Client: How does an antibody grip a site where greasy and aromatic side chains lie among glutamates and lysines? My target is a YozE SAM-like domain-containing protein from Lysinibacillus.

Target: MTVNHASVLTKEYFISYLTLIMKSREYTLPQAESFALDFFFKGDNERYGLSTWFQFEKATKEIKEKLFENEVC

Starting antibody Fv: VH: QVQLVESGGGVVQPGRSLRLSCAASGFTFKNNLMHWVRQAPGKGLEWVAVITQFSGTTYSVDSVKGRFTISRDNSKNTLFLQMNSLRAEDTAVYYCAKALHLSSTFYGMDVWGQGTTVTVSS VL: QSVLTQPPSVSAAPGQKVTISCSGSSSNIGYYYVSWYQQLPGTAPKLLIYDNNKRPSGIPDRFSGSKSGTSTTLGITGLQTGDEADYYCGTEDLRSDSGVFGGGTKLTVL

Here is the predicted structure of the unmutated complex.
């Protein structure tokens, strides 16, 4: 595993990570999030510290808000 | 085993407040989204609120926004619902429920408490 | 005014099959995983189906779930009198940022 630095595990990092998974695997946000929990975090929300988990939560929230904007009715 | 136990329900007058608690045991509480779901007498299930694992995000149904606050204390394995400005239409059995997966977007609620009853009447 | 539409009731004889439908939209069933819940009289809901079509441990294979487009279906085969209950579909709705349930379906086993 190549990432162990808190300074590189930002909200922006996770937006890019999740967006890449969603595009390359044709995943919805829930599917991409599940993939990250299984393979990036290995079932442990605190694997890279609590501050990293908060960045991940912020990333999923921002992606969700953008998806709603694109789903304009 | 995995268990959720709600408490804090009761009979109150409109405009008053109640605080519900949900004690969790048998699983790593901090790993799961937690929900409140209510059911008015003779009616269906209504989702009320959800909180993420470390309280970074909360969502609630529009009818309770500004009045109800969901919170959690992971050191005590306890989920809370602070209910202010209670109305007759808030009368229901209130269930706490645990999300099945670690995901913050899944809505599989695999463990439910037995519920605590809130009655709002004059 | 449930976002998810279920028939209010269905019935069938013991041993028969029944299906319960749940219709939504692209912002809920069409995007998110769906789940199904059984509520026996006087009890808390119990998860029957998660992730569209998976059964938790202890749920017999005569309960099945499927999803197509913006609709989901619960199937129950080999009906037993103990299956009389209310059944709810559930998911998330992207537009309201909230969980949603169907209005519920009362199953009667005649």
């Amino acid at each position: 595993m190549t990432v162990n630095h808190a300074s590189v595990l930002t909200k922006e990092y996770f937006i890019s990570y999740l967006t890449l998974i969603m595009k390359s695997r044709e995943y919805t946000l829930p599917q991409a999030e599940s993939f990250a929990l299984d393979f990036f975090f290995k079932g442990d929300n605190e694997r890279y510290g609590l501050s990293t988990w908060f960045q991940f939560e912020k990333a999923t929230k921002e992606i969700k808000e953008k998806l709603f904007e694109n789903e304009v009715c | 085993q995995v268990q959720l136990v709600e408490s804090g329900g009761g009979v109150v007058q409109p405009g008053r407040s109640l605080r519900l608690s949900c004690a969790a045991s048998g699983f790593t509480f901090k790993n799961n989204l937690m929900h409140w779901v209510r059911q008015a007498p003779g009616k269906g299930l209504e989702w009320v609120a959800v909180i993420t694992q470390f309280s970074g995000t909360t969502y609630s149904v529009d009818s309770v926004k500004g009045r109800f606050t969901i919170s959690r204390d992971n050191s005590k394995n306890t989920l809370f619902l602070q209910m202010n400005s209670l109305r007759a239409e808030d009368t229901a059995v209130y269930y706490c429920a645990k999300a099945l997966h670690l995901s913050s977007t899944f809505y599989g609620m695999d463990v439910w408490g037995q519920g605590t009853t809130v009655t709002v009447s004059s | 005014q449930s976002v998810l539409t279920q028939p209010p009731s269905v019935s069938a004889a013991p041993g028969q099959k029944v299906t319960i439908s749940c219709s939504g939209s692209s912002s809920n069933i069409g995007y998110y995983y769906v789940s199904w819940y059984q509520q026996l009289p006087g009890t808390a809901p119990k998860l029957l189906i998660y992730d569209n079509n998976k059964r938790p441990s202890g749920i017999p294979d005569r309960f099945s779930g499927s999803k197509s487009g913006t609709s989901t279906t619960l199937g129950i085969t080999g009906l037993q009198t103990g299956d009389e209950a209310d059944y709810y579909c559930g998911t998330e709705d992207l537009r309201s940022d909230s969980g949603v349930f169907g209005g519920g379906t009362k199953l009667t086993v005649l």

Consultant: It has to cover nonpolar surface without burying charges unpartnered. All structures and binding outcomes here are computed predictions, not measurements. Antibody residues are marked heavy or light, and numbered sequentially along each chain.

Client: Which way does affinity move with heavy glycine 56 to valine plus light leucine 94 to phenylalanine?

Consultant: Heavy Gly56 in CDR-H2 grazes target Glu57; light Leu94 in CDR-L3 rests on target Leu67 and Phe68. Predicted affinity moves upward, making this the best design so far. The valine meets target Glu57, and the phenylalanine target Phe68 and Glu71. Either may help by covering more surface.

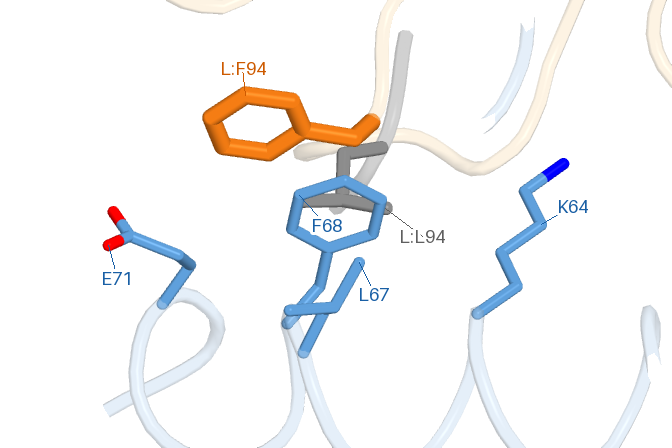
Light leucine 94 (gray) to phenylalanine (orange), with target Leu67, Phe68 and Glu71 (blue). These views use one predicted model apiece and draw its polar contacts as dashes; the discussion ignores those that don't recur across predictions.

Client: How would you describe the impact of heavy leucine 102 to tyrosine?

Consultant: This CDR-H3 leucine lies against target Leu37. Negative, the prediction says, so leucine stays. The tyrosine only skims target Leu37 and Gly43, and its neighbours lose hydrogen bonds to target Glu33 and Thr60, suggesting that the loop shifts in this setting.

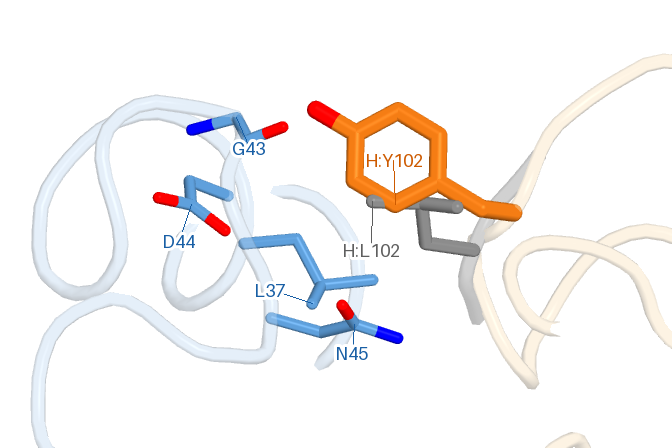
Heavy leucine 102 to tyrosine, with target Leu37 and Gly43.

Client: Gain, loss or neutral: light tyrosine 31 to asparagine with light tyrosine 33 to phenylalanine?

Consultant: Both CDR-L1 tyrosines touch target Pro30. Light Tyr31 also contacts target Thr28 and Phe68 and hydrogen-bonds to the target's Leu29 backbone. A large predicted loss. No reliable binding arrangement emerges; asparagine may be too short for those contacts, but this variant cannot separate the changes.

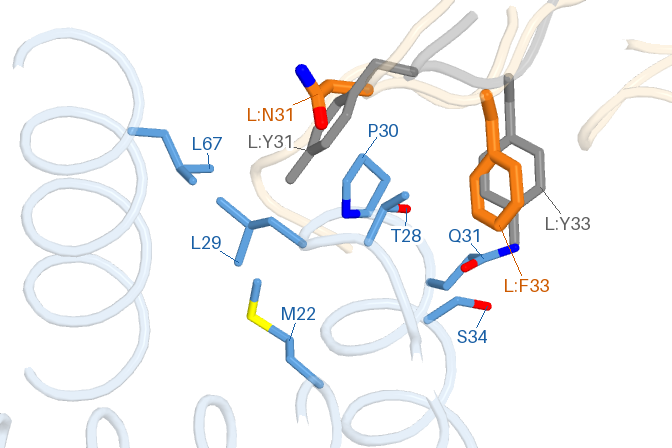
Light tyrosine 31 to asparagine and tyrosine 33 to phenylalanine, with target Leu29 and Pro30.

Client: What happens to recognition with heavy valine 56 to leucine, heavy tyrosine 59 to arginine and light tyrosine 33 to leucine?

Consultant: The existing residues touch target Glu57, Lys64 and Pro30, respectively. Modelled recognition suffers. Heavy Leu56 adds target Lys58, but heavy Arg59 brings positive charge beside target Lys64, and light Leu33 loses steady contact. Repulsion and lost ring packing are plausible causes.

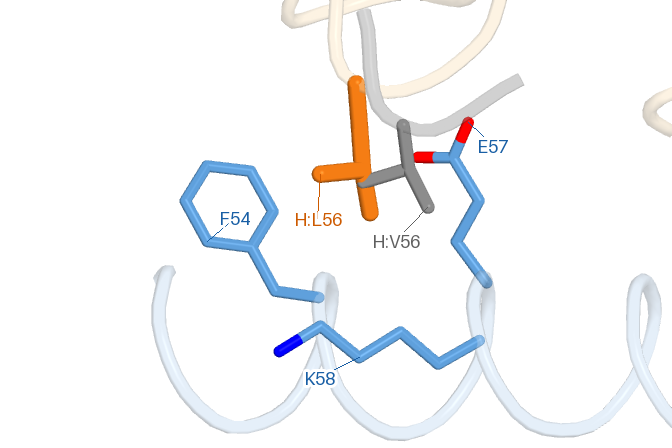
Heavy valine 56 to leucine, with target Glu57 and Lys58.

Client: Where does affinity go with heavy leucine 102 to valine and heavy serine 103 to lysine?

Consultant: The leucine contacts target Leu37; the serine hydrogen-bonds to target Glu33. Downward, by prediction. Both replacements touch target Leu37, and the lysine also reaches target Ser34 without pairing with Glu33. Losing the serine's bond may contribute.

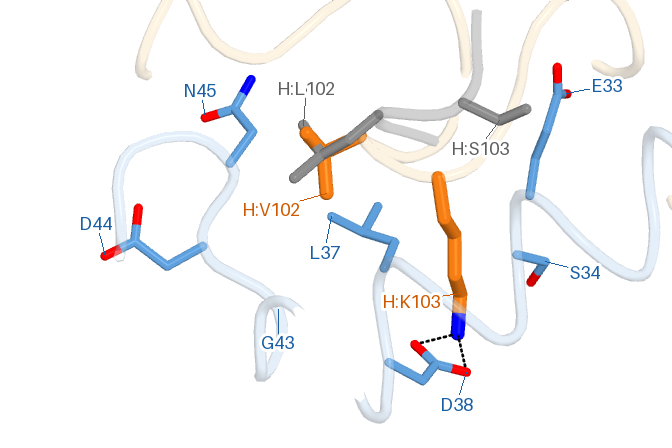
Heavy leucine 102 to valine and serine 103 to lysine, with target Glu33, Ser34 and Leu37.

Client: What impact does heavy threonine 52 to lysine have?

Consultant: This CDR-H2 threonine hydrogen-bonds to target Glu57. The computed impact is strongly negative, leaving no dependable placement. Despite its complementary charge, lysine is probably too long here.

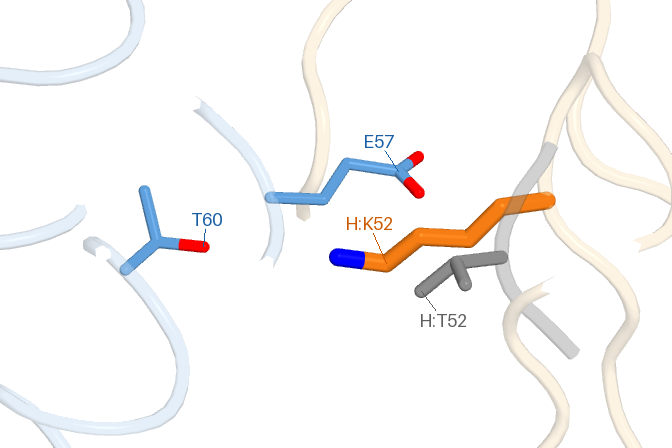
Heavy threonine 52 to lysine, with target Glu57 and Thr60.

Client: How would you label heavy valine 56 to glutamine, heavy threonine 105 to tyrosine and light aspartate 97 to glutamate?

Consultant: The valine meets target Glu57, the threonine hydrogen-bonds to target Glu33, and the aspartate brushes target Lys64. Neutral in the prediction, so none is kept. The glutamine finds target Phe54, the tyrosine spans target Leu29, Pro30, Glu33 and Lys64, and the glutamate has no stable partner. New packing may offset losses, including heavy Thr52's hydrogen bond.

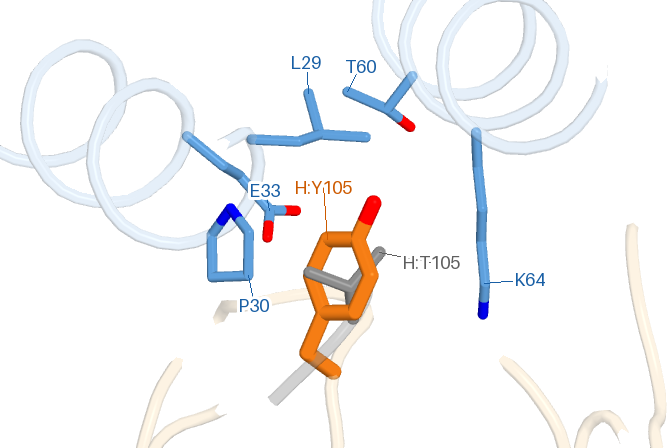
Heavy threonine 105 to tyrosine, with target Pro30, Glu33 and Lys64.

Client: Help me understand recognition with heavy serine 55 to arginine, heavy serine 103 to threonine and light phenylalanine 94 to leucine.

Consultant: Heavy Ser55 has no lasting contact, heavy Ser103 bonds to target Glu33, and light Phe94 covers target Phe68 and Glu71. Predicted recognition suffers badly, with no trustworthy structure to inspect. The starting design accommodates light Leu94, which casts suspicion on the heavy changes.

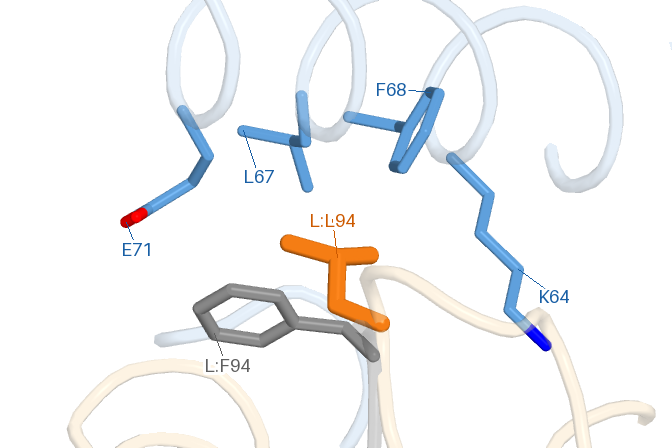
Light phenylalanine 94 to leucine, with target Phe68 and Glu71.

Client: Which direction does affinity take with heavy glutamine 53 to valine, heavy valine 56 to tyrosine and light phenylalanine 94 to isoleucine?

Consultant: The glutamine skims target Asn45, Trp53 and Glu57; the valine contacts target Glu57, and the phenylalanine target Phe68 and Glu71. Expected affinity falls. Heavy Val53 meets target Trp53, heavy Tyr56 target Phe54 and Lys58, and light Ile94 adds target Leu67. However, heavy Thr52 and Ser103 lose their hydrogen bonds, perhaps outweighing that packing.

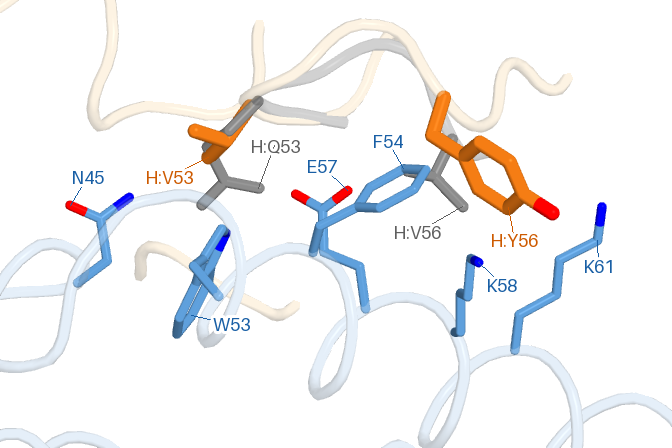
Heavy valine 56 to tyrosine and glutamine 53 to valine, with target Trp53, Phe54 and Lys58.

Client: How would you describe the effect of heavy valine 56 to glycine with light tyrosine 31 to leucine?

Consultant: The valine touches target Glu57; the tyrosine holds target Thr28 through Pro30, plus Phe68. Very negative, according to the prediction, with no convincing fit. Since the starting design tolerates that glycine, losing the tyrosine's ring and hydroxyl is the likelier cause.

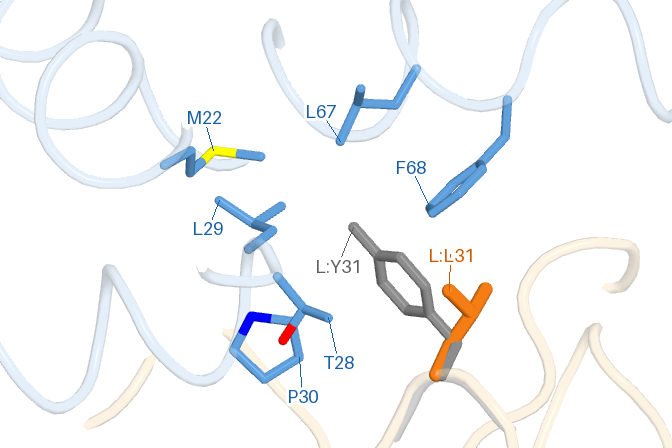
Light tyrosine 31 to leucine, overlaid on the earlier complex, with target Leu29, Pro30 and Phe68.

Client: Is heavy serine 104 to lysine with heavy threonine 105 to arginine a gain, a loss or neutral?

Consultant: Both hydrogen-bond to target Glu33, the serine also to target Thr60. A large computed loss, with the antibody's position unresolved. Two long cations may crowd this spot or repel target Lys64.

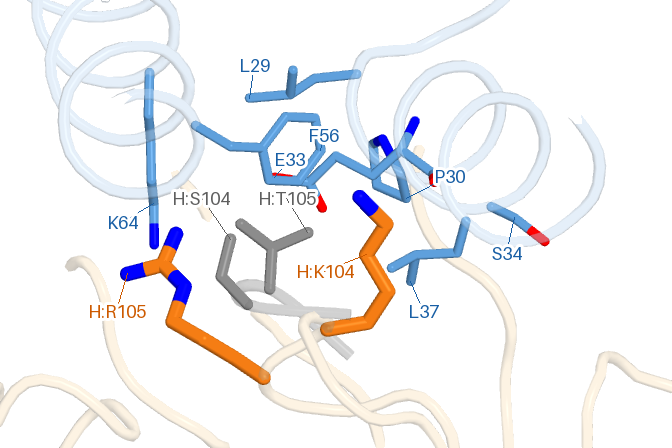
Heavy serine 104 to lysine and threonine 105 to arginine, overlaid on the earlier complex, with target Glu33 and Lys64.

Client: I wonder how recognition responds to heavy leucine 33 to alanine, heavy phenylalanine 54 to leucine and heavy leucine 102 to tyrosine.

Consultant: Heavy Leu33 in CDR-H1 lacks steady target contact, heavy Phe54 sits on target Leu50, Trp53 and Phe54, and heavy Leu102 on target Leu37. Predicted recognition improves, and all three changes join the best design so far.

Heavy Leu54 keeps both aromatic partners, while the backbone at heavy 54 and 56 gains hydrogen bonds to target Glu57, and at heavy 56 to target Lys61. Smaller side chains may let CDR-H2 settle closer. Heavy Ala33 stays off the target, and heavy Tyr102, unfavorable alone, now rests on target Leu37. No single change can take the credit.

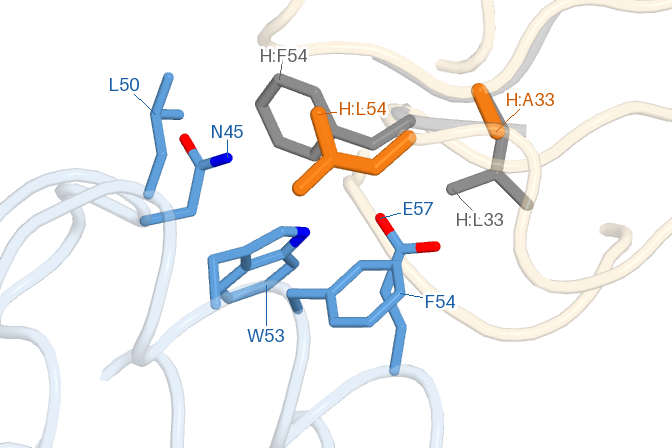
Heavy phenylalanine 54 to leucine and leucine 33 to alanine, with target Trp53, Phe54 and Glu57.

Client: Which way does heavy leucine 54 to histidine send affinity?

Consultant: The leucine nestles against target Trp53, Phe54 and Glu57. Sharply downward in the prediction, with no credible complex. A polar imidazole probably suits this aromatic patch less than leucine or phenylalanine does.

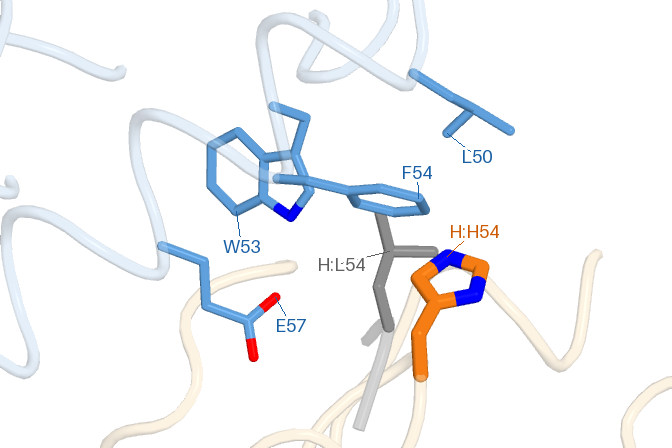
Heavy leucine 54 to histidine, with target Trp53, Phe54 and Glu57.

Client: What is the impact of light tyrosine 33 to phenylalanine alone?

Consultant: The tyrosine now contacts target Pro30 and Gln31. Positive, as modelled, so the change is kept. Phenylalanine retains both and adds target Ser34, perhaps sitting closer without the hydroxyl. This points to light Asn31 as the problem in the earlier pairing.

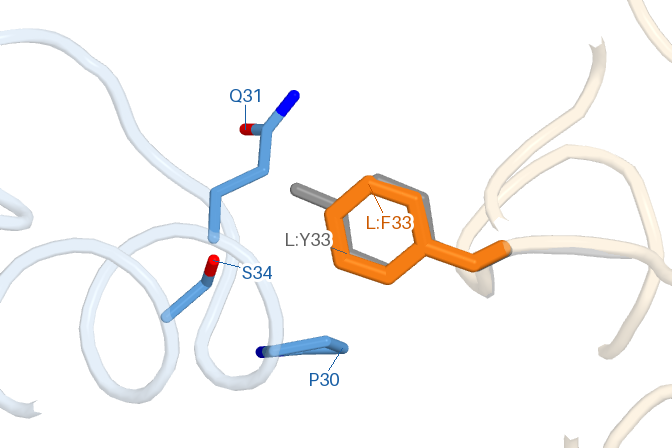
Light tyrosine 33 to phenylalanine, with target Pro30, Gln31 and Ser34.

Client: Gain, loss or neutral for heavy leucine 100 to isoleucine?

Consultant: This CDR-H3 leucine has no persistent target contact. Neutral by prediction, so leucine stays. Isoleucine makes none either, which probably explains it.

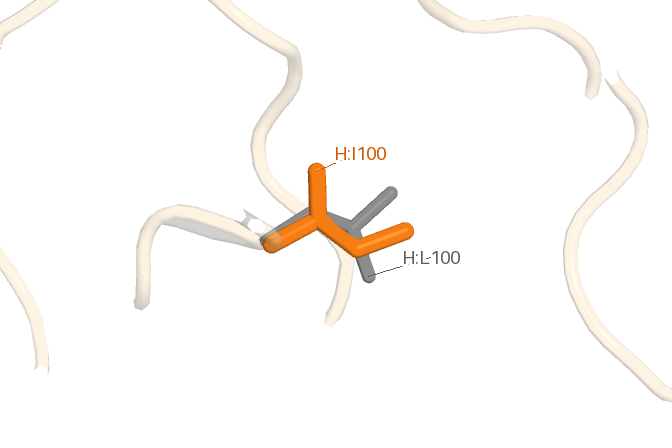
Heavy leucine 100 to isoleucine, with no target residue close enough to draw.

Client: Which design comes out best overall?

Consultant: The one with heavy Ala33, Leu54, Val56 and Tyr102 and light Phe33 and Phe94. Its predicted binding is far better than the starting design's, though confidence in its interface is moderate.

Sequence: VH: QVQLVESGGGVVQPGRSLRLSCAASGFTFKNNAMHWVRQAPGKGLEWVAVITQLSVTTYSVDSVKGRFTISRDNSKNTLFLQMNSLRAEDTAVYYCAKALHYSSTFYGMDVWGQGTTVTVSS VL: QSVLTQPPSVSAAPGQKVTISCSGSSSNIGYYFVSWYQQLPGTAPKLLIYDNNKRPSGIPDRFSGSKSGTSTTLGITGLQTGDEADYYCGTEDFRSDSGVFGGGTKLTVL

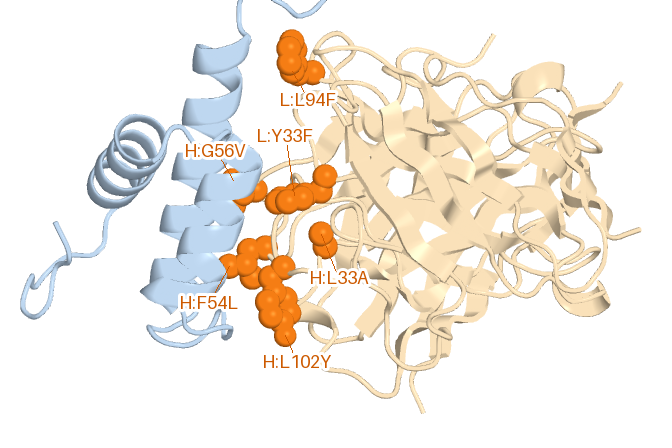
The final complex, with the target pale blue, the antibody pale orange and changed side chains as orange spheres.

Client: So what does this target want from a binder?

Consultant: The predictions favor nonpolar packing bordered by short hydrogen bonds. In the heavy chain, that means leucine at 54 against target Trp53 and Phe54, compact valine at 56, and threonine at 52 joining the loop backbone in holding target Glu57. In the light chain, they favor tyrosine at 31 for the target's Leu29 backbone, phenylalanine at 33 over target Pro30, and probably phenylalanine at 94 on target Phe68. Modelled salt bridges link heavy Lys30, light Glu92 and light Arg95 to target Glu46, Lys64 and Glu71, respectively.

They disfavor lysine at heavy 52 and histidine at heavy 54. Combined changes also caution against replacing light Tyr31 or putting long cations at heavy 59 and 103 to 105, although the final interface lacks the earlier bonds to target Glu33. A nearby glutamate is not reason enough to add a positive charge.